Target, a DRBM domain-containing protein from Ceratobasidium sp. AG-Ba: MEYKFKPFTNDLTAHAQLQEWANHYHVSLQWNDEPTQTNGITHWTTYPIIQGVSYPGFVGAGGVLKDARAVAAERIINCSSIL

Starting design, a 94-residue minibinder: NLEKIKEIYKELKENARRTIENLKIILEYLKELLEIAERNGDEESEERIEKLIRDVYIALFEVKLAFQRMVQEMKKELSGEDREEFEEFIEELR

Computed backbone of the complex, before any changes:
Amino acid sequence: MEYKFKPFTNDLTAHAQLQEWANHYHVSLQWNDEPTQTNGITHWTTYPIIQGVSYPGFVGAGGVLKDARAVAAERIINCSSIL
Amino acid sequence: NLEKIKEIYKELKENARRTIENLKIILEYLKELLEIAERNGDEESEERIEKLIRDVYIALFEVKLAFQRMVQEMKKELSGEDREEFEEFIEELR
């Protein structure tokens, strides 16, 4: 019944697990994805939006959106495990 | 200012810990109620109790997230050596 986060791997990324957590509990999970360009190279930043609440403190960045979301997801999952 | 923030941190951490323990107690009672509903074949109660159990797991996640957001706000109130000392203080209490 309780969803438990597992180690992050290429086959089960932090983003995939955060989505599984949201699906498990019927939680709305959305993302604020923002592309930027520097010298023709695209960089992505994103942060999660959970139950309509934005969490810009857990921004992730990367050259591809998938990586940016994985970074952000890892940060918010790890934050929740400290307590 | 630093010493006051350290005191606030300790109080908030203890309150967050107690809230988590109380949510776990509630969760155990909900599991017992679910077993009773299952034995009685009361499917409507089963669905309602399962929703409440999910709500408790969501609340557990949200309490931890709120605590960390408050800690980040406390760090923003400090600068330089005070912030470094606060971060060491947090690590010692971990």

The site on the target includes helical residues such as Trp21, Tyr25, Ile76 and Ser80, the strand residue Ile50, and loop residues such as Gln51, Tyr55, Phe58 and Leu83. All structures and outcomes here are computer predictions of binding, not measurements.

Each trial makes one substitution in the parent, the best binder so far. Substituted positions lie in the binder's second helix unless noted, and the residues they contact belong to the target.

## Trial 1

Problem: The starting design has no reliable pose, so the contacts of Tyr57 are unknown. What does Y57K do?

Solution: Predicted affinity decreases, and Tyr57 stays. The variant also lacks a reliable pose, so contacts cannot explain the loss.

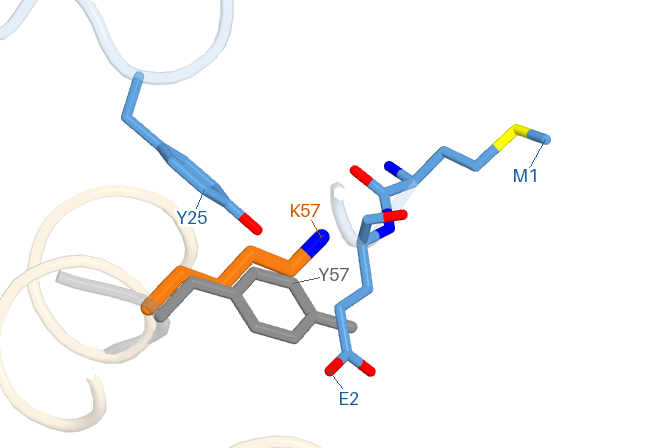
Y57K near Met1, Glu2 and Tyr25, with the old side chain gray, the new one orange and target residues blue. Here and below, any dashes link polar atoms that lie close in one sampled model; the text counts only contacts that most of the models share.

## Trial 2

Problem: Gln68 likewise has no known contacts. How does Q68M fare?

Solution: The predicted effect is positive, and the variant becomes the parent. A credible pose emerges, with Met68 against target Phe58, Cys79 and Ile82. This hydrophobic patch probably suits a flexible, nonpolar side chain better than an amide.

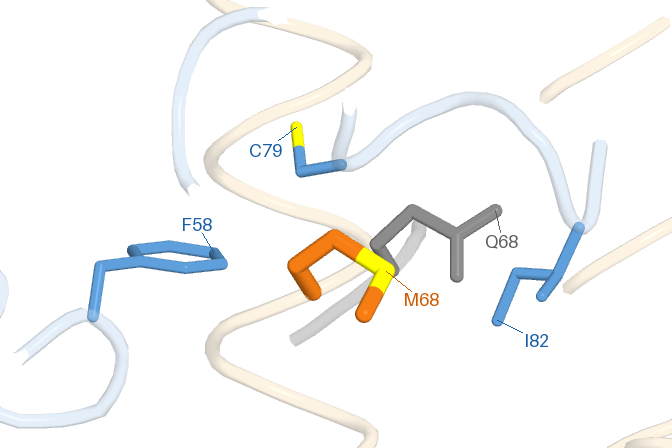
Q68M with target Phe58, Cys79 and Ile82.

## Trial 3

Problem: Phe67 rests on target Ile82 and Leu83. What follows from F67R?

Solution: Predicted affinity decreases sharply, so Phe67 remains. The pose becomes uncertain, plausibly because a charged group is a poor partner for two aliphatic side chains.

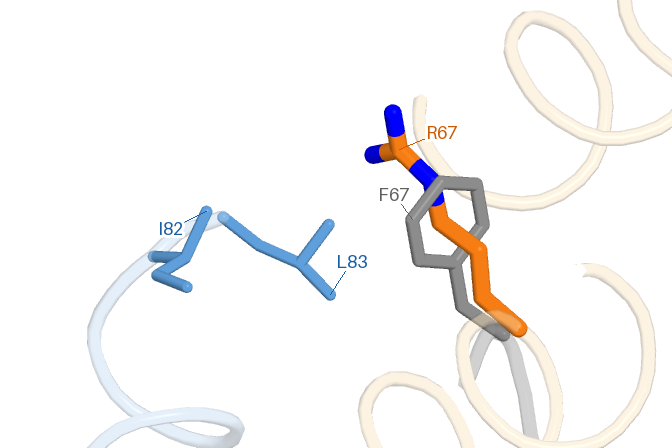
F67R with target Ile82 and Leu83.

## Trial 4

Problem: Glu62 only grazes target Gln51. What is the effect of E62R?

Solution: Predicted affinity is essentially unchanged, and the parent stands. Arg62 hydrogen-bonds to Gln51, while binder Tyr9, Leu65 and Gln72 gain contacts with target Ile82, Phe58 and Gly57, respectively. Extra contacts alone evidently do not guarantee an improvement.

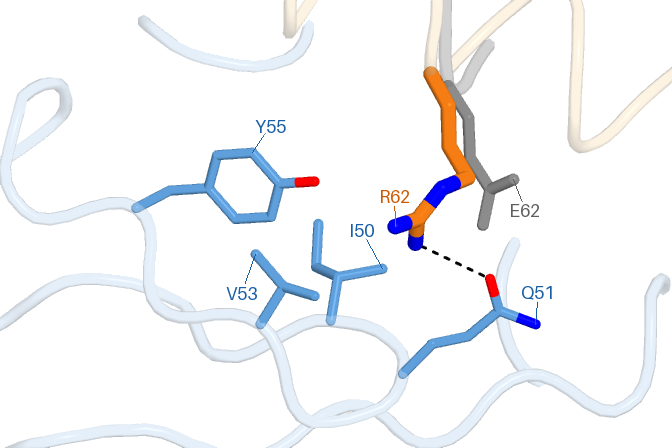
E62R with target Ile50, Gln51, Val53 and Tyr55.

## Trial 5

Problem: Phe67 lies against target Ile82 and Leu83. How does F67M compare?

Solution: The predicted effect is negative, and Phe67 is kept. No dependable pose remains. Methionine is nonpolar too, which suggests that the ring's breadth or rigidity matters.

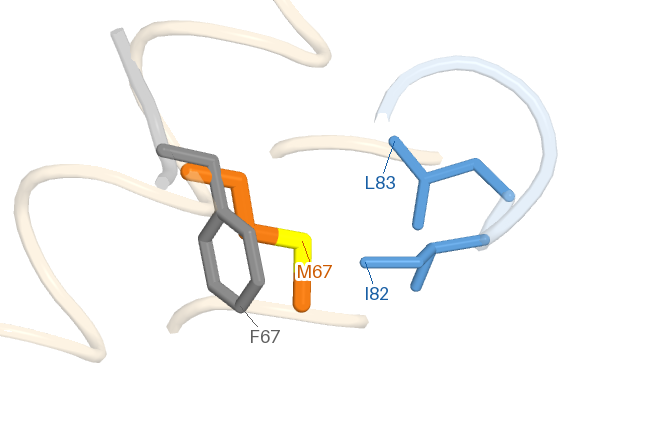
F67M with target Ile82 and Leu83.

## Trial 6

Problem: Leu65 nestles against target Tyr55 and Ile76. What happens with L65F?

Solution: Predicted affinity decreases, so leucine stays. Phe65 keeps both partners and adds Ile50 and Cys79. The contacts do not explain the loss, though the larger ring may fit awkwardly.

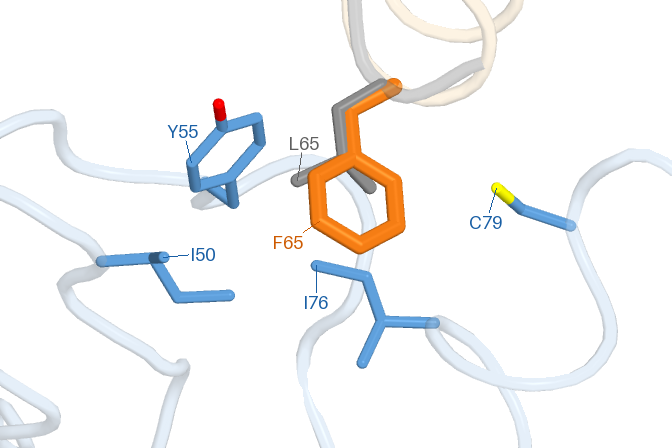
L65F with target Ile50, Tyr55, Ile76 and Cys79.

## Trial 7

Problem: Ile20, in the first helix, brushes target Leu83. What does I20L do?

Solution: The predicted effect is neutral, and the substitution is dropped. Leu20 touches Leu83 just as lightly, while binder Lys64 loses its contact with that residue. So marginal a position probably accepts either isomer.

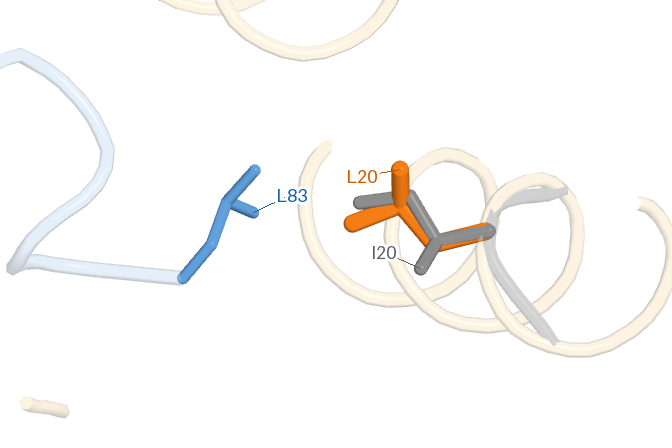
I20L with target Leu83.

## Trial 8

Problem: Ala66 makes no lasting contact with the target. How does A66Q fare?

Solution: Predicted affinity increases, making this the new parent. Gln66 hydrogen-bonds to target Tyr55, and binder Gln72 gains a hydrogen bond to the backbone of target Gly57. The longer, polar side chain probably helps secure this loop, which alanine could not reach.

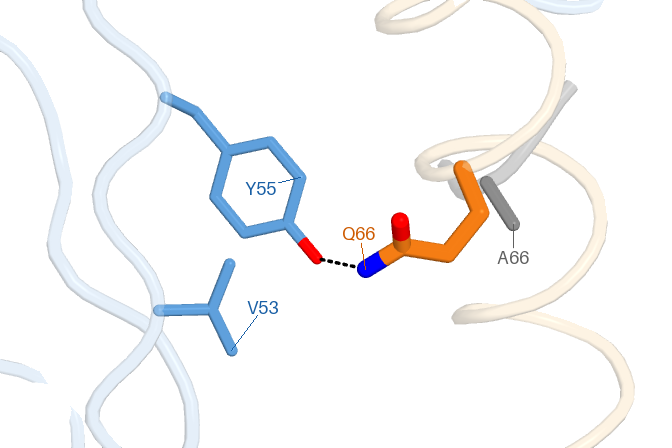
A66Q with target Val53 and Tyr55.

## Trial 9

Problem: Lys64 leans on target Ser80. What results from K64F?

Solution: The predicted effect is strongly negative, and Lys64 is retained. The model no longer places the binder reliably. A rigid ring with no hydrogen-bond donor may be ill suited to the polar end of this target helix.

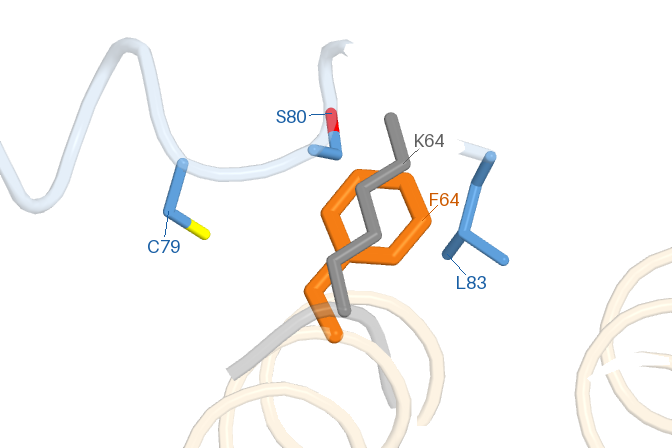
K64F, laid onto the parent's pose, with target Cys79, Ser80 and Leu83.

## Trial 10

Problem: Arg54 lies along target Tyr25 and His26. What is the effect of R54D?

Solution: Predicted affinity increases, and Asp54 is carried forward. It touches only Tyr25, while binder Glu62 gains a hydrogen bond to target Gln51. The shorter side chain or reversed charge may let the helix settle better, but the contacts leave the cause open.

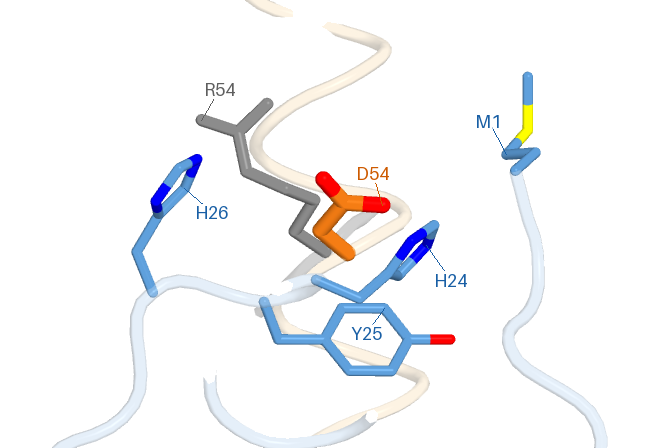
R54D with target Met1, His24, Tyr25 and His26.

## Trial 11

Problem: Gln72 hydrogen-bonds to the backbone of target Gly57 and presses against Gly57 and Phe58. What does Q72V do?

Solution: Predicted affinity decreases, leaving the parent in place. Val72 touches only Gly57, and binder Leu65 loses target Cys79. Valine may be too short to reach Phe58, and its branching is also unfavorable in helices.

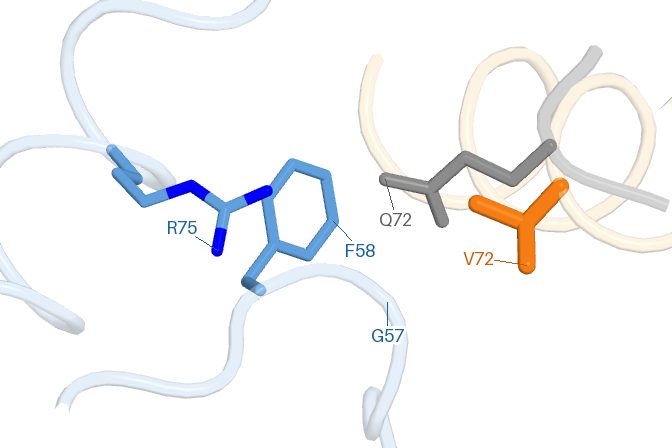
Q72V with target Gly57, Phe58 and Arg75.

## Trial 12

Problem: Ile58 sits against target Tyr25 and Val27. How does I58V compare?

Solution: Predicted affinity holds about level, and Ile58 stays. Valine keeps both contacts, so isoleucine's extra carbon seems to add little.

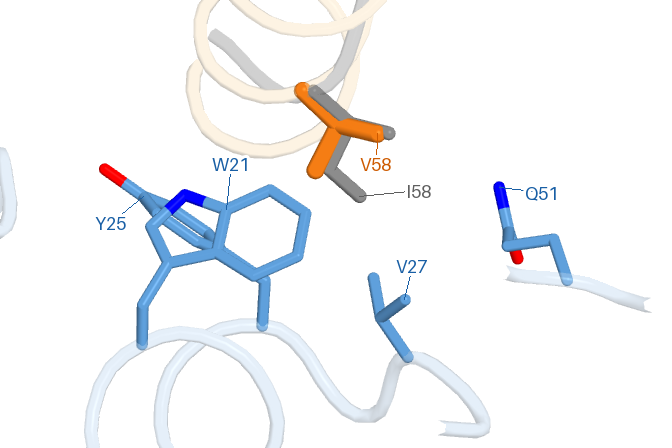
I58V with target Trp21, Tyr25, Val27 and Gln51.

## Trial 13

Problem: Leu52 has no persistent target contact. What follows from L52A?

Solution: The predicted effect is negligible, and the parent is kept. Ala52 has no steady partner either, consistent with a position outside the interface.

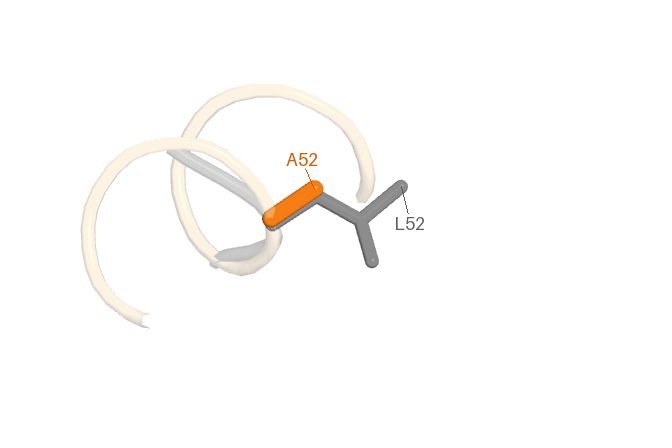
L52A, with no target residue close enough to be drawn.

## Trial 14

Problem: The parent now carries Gln66 and Asp54, and Phe67 still meets target Ile82 and Leu83. How does F67M fare in this setting?

Solution: Again the predicted effect is negative, and Phe67 stays. This time the pose holds, but Met67 touches only Leu83. Binder Gln72 and Ile90 lose target Phe58 and Ile82, respectively, and binder Arg94 loses its hydrogen bond to target Ser81. The ring may help brace the surrounding interface.

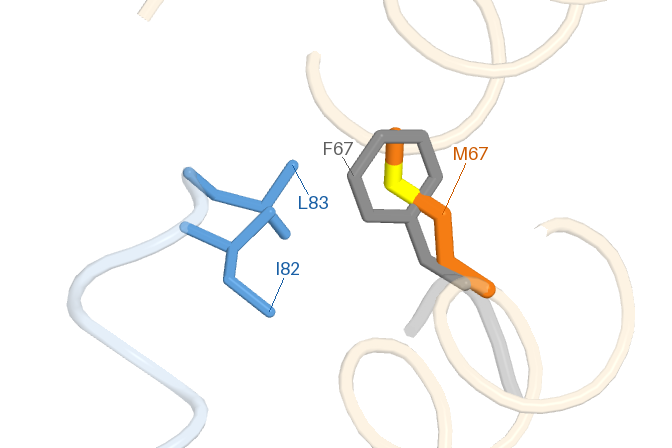
F67M with target Ile82 and Leu83.

## Trial 15

Problem: Lys64 now touches target Ser80 and Leu83. What happens with K64R?

Solution: Predicted affinity increases, and the variant becomes the parent. Arg64 lies against Ser80 and Ile82 and hydrogen-bonds to the backbone of both. Its guanidinium group can donate to several carbonyls at once, which probably explains the gain.

Nearby contacts shift. Binder Lys13 and Ile20 gain packing against target Leu83, and binder Phe61 against Ser80. Binder Tyr9 and Phe67 no longer rest on target Ile82, and Lys13 loses its hydrogen bond to that residue's backbone.

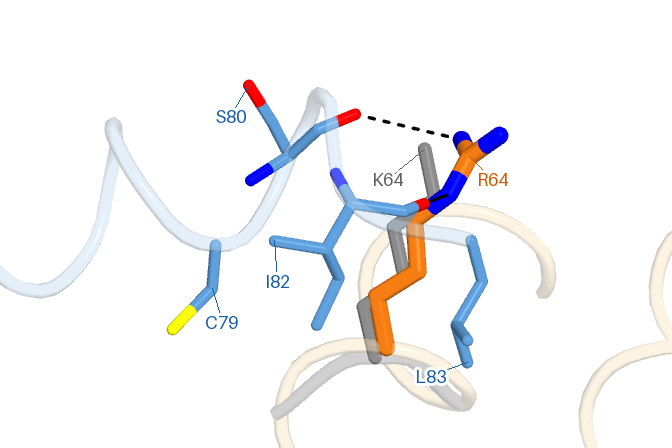
K64R with target Cys79, Ser80, Ile82 and Leu83.

## Trial 16

Problem: Leu65 fits against target Tyr55, Ile76 and Cys79. What is the effect of L65R?

Solution: Predicted affinity decreases steeply, so Leu65 remains. The variant has no trustworthy pose, probably because burying a long, charged side chain in this hydrophobic patch is costly.

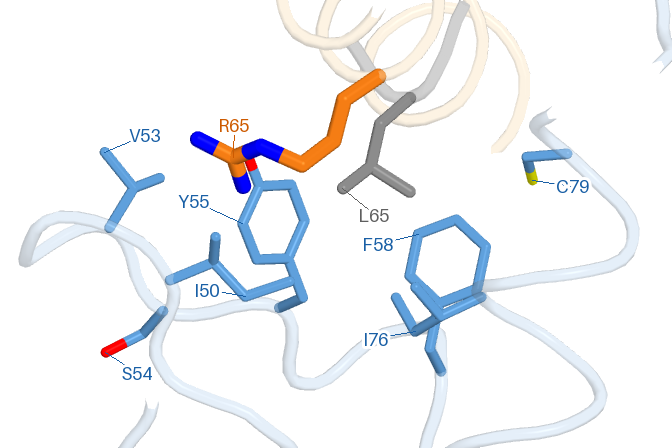
L65R, laid onto the parent's pose, with target residues including Ile50, Tyr55, Ile76 and Cys79.

## Trial 17

Problem: Arg69 rests on target Tyr55. What does R69W do?

Solution: Predicted affinity barely moves, and Arg69 is kept. Trp69 spreads across Tyr55, Pro56, Gly57 and Phe58, while binder Gln72 gains a hydrogen bond to target Arg75 and stops packing against Gly57. The contacts do not show why wider coverage brings no benefit.

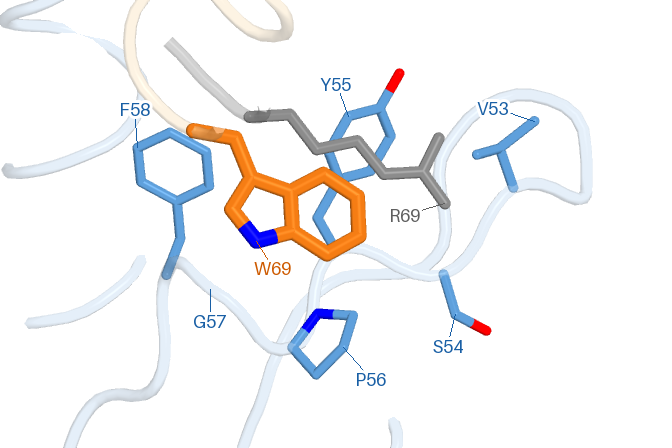
R69W with target Tyr55, Pro56, Gly57 and Phe58.

## Trial 18

Problem: Gln72 still touches target Gly57 and Phe58 and hydrogen-bonds to the Gly57 backbone. How does Q72L fare?

Solution: The predicted effect is neutral, and the parent stands. Leu72 gives up the hydrogen bond but still touches both residues. Set beside the valine result, this suggests that reach or helical fit matters more than the bond.

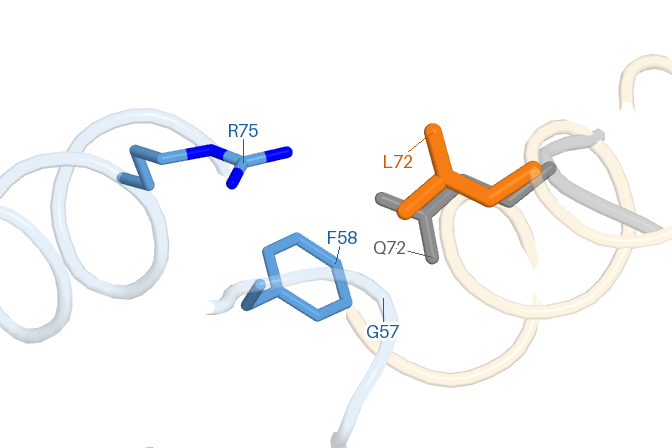
Q72L with target Gly57, Phe58 and Arg75.

## The final design

The best design combines Q68M, A66Q, R54D and K64R. Its predicted affinity is far higher than that of the start, and its interface is modelled with confidence.

Final sequence: NLEKIKEIYKELKENARRTIENLKIILEYLKELLEIAERNGDEESEERIEKLIDDVYIALFEVRLQFMRMVQEMKKELSGEDREEFEEFIEELR

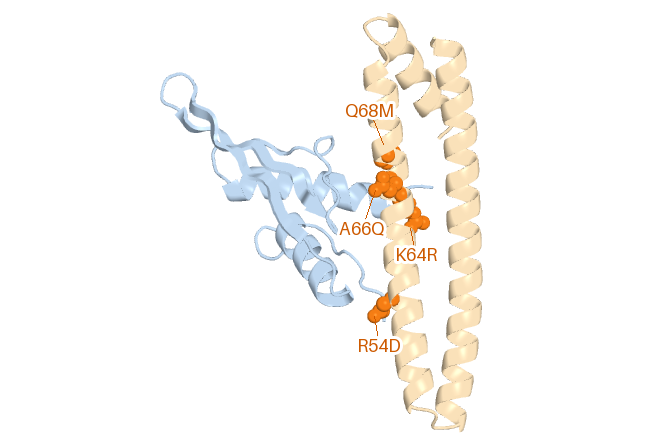
The whole final complex, with the target pale blue, the binder pale orange and the side chains that differ from the start as orange spheres.

## What this target wants

The predictions favor a binder helix with a hydrophobic center: leucine at 65 against target Tyr55, Ile76 and Cys79, methionine at 68 against Cys79 and Ile82, and phenylalanine at 67 against Leu83. Binder Phe61, never varied, meets target Phe5, Trp21, Ile76 and Ser80. Binder Tyr57 covers target Glu2 and Tyr25, and isoleucine or valine serves at 58.

Around this center, they favor arginine at 64 for the target backbone at Ser80 and Ile82, glutamine at 66 for Tyr55, and aspartate over arginine at 54. Position 72 accepts glutamine or leucine, both of which reach target Phe58.

The changes most clearly disfavored are arginine at 65 or 67 and phenylalanine at 64. Lysine at 57, phenylalanine at 65, methionine at 67 and valine at 72 also lower predicted affinity. Added contacts from arginine at 62 or tryptophan at 69 bring no predicted gain.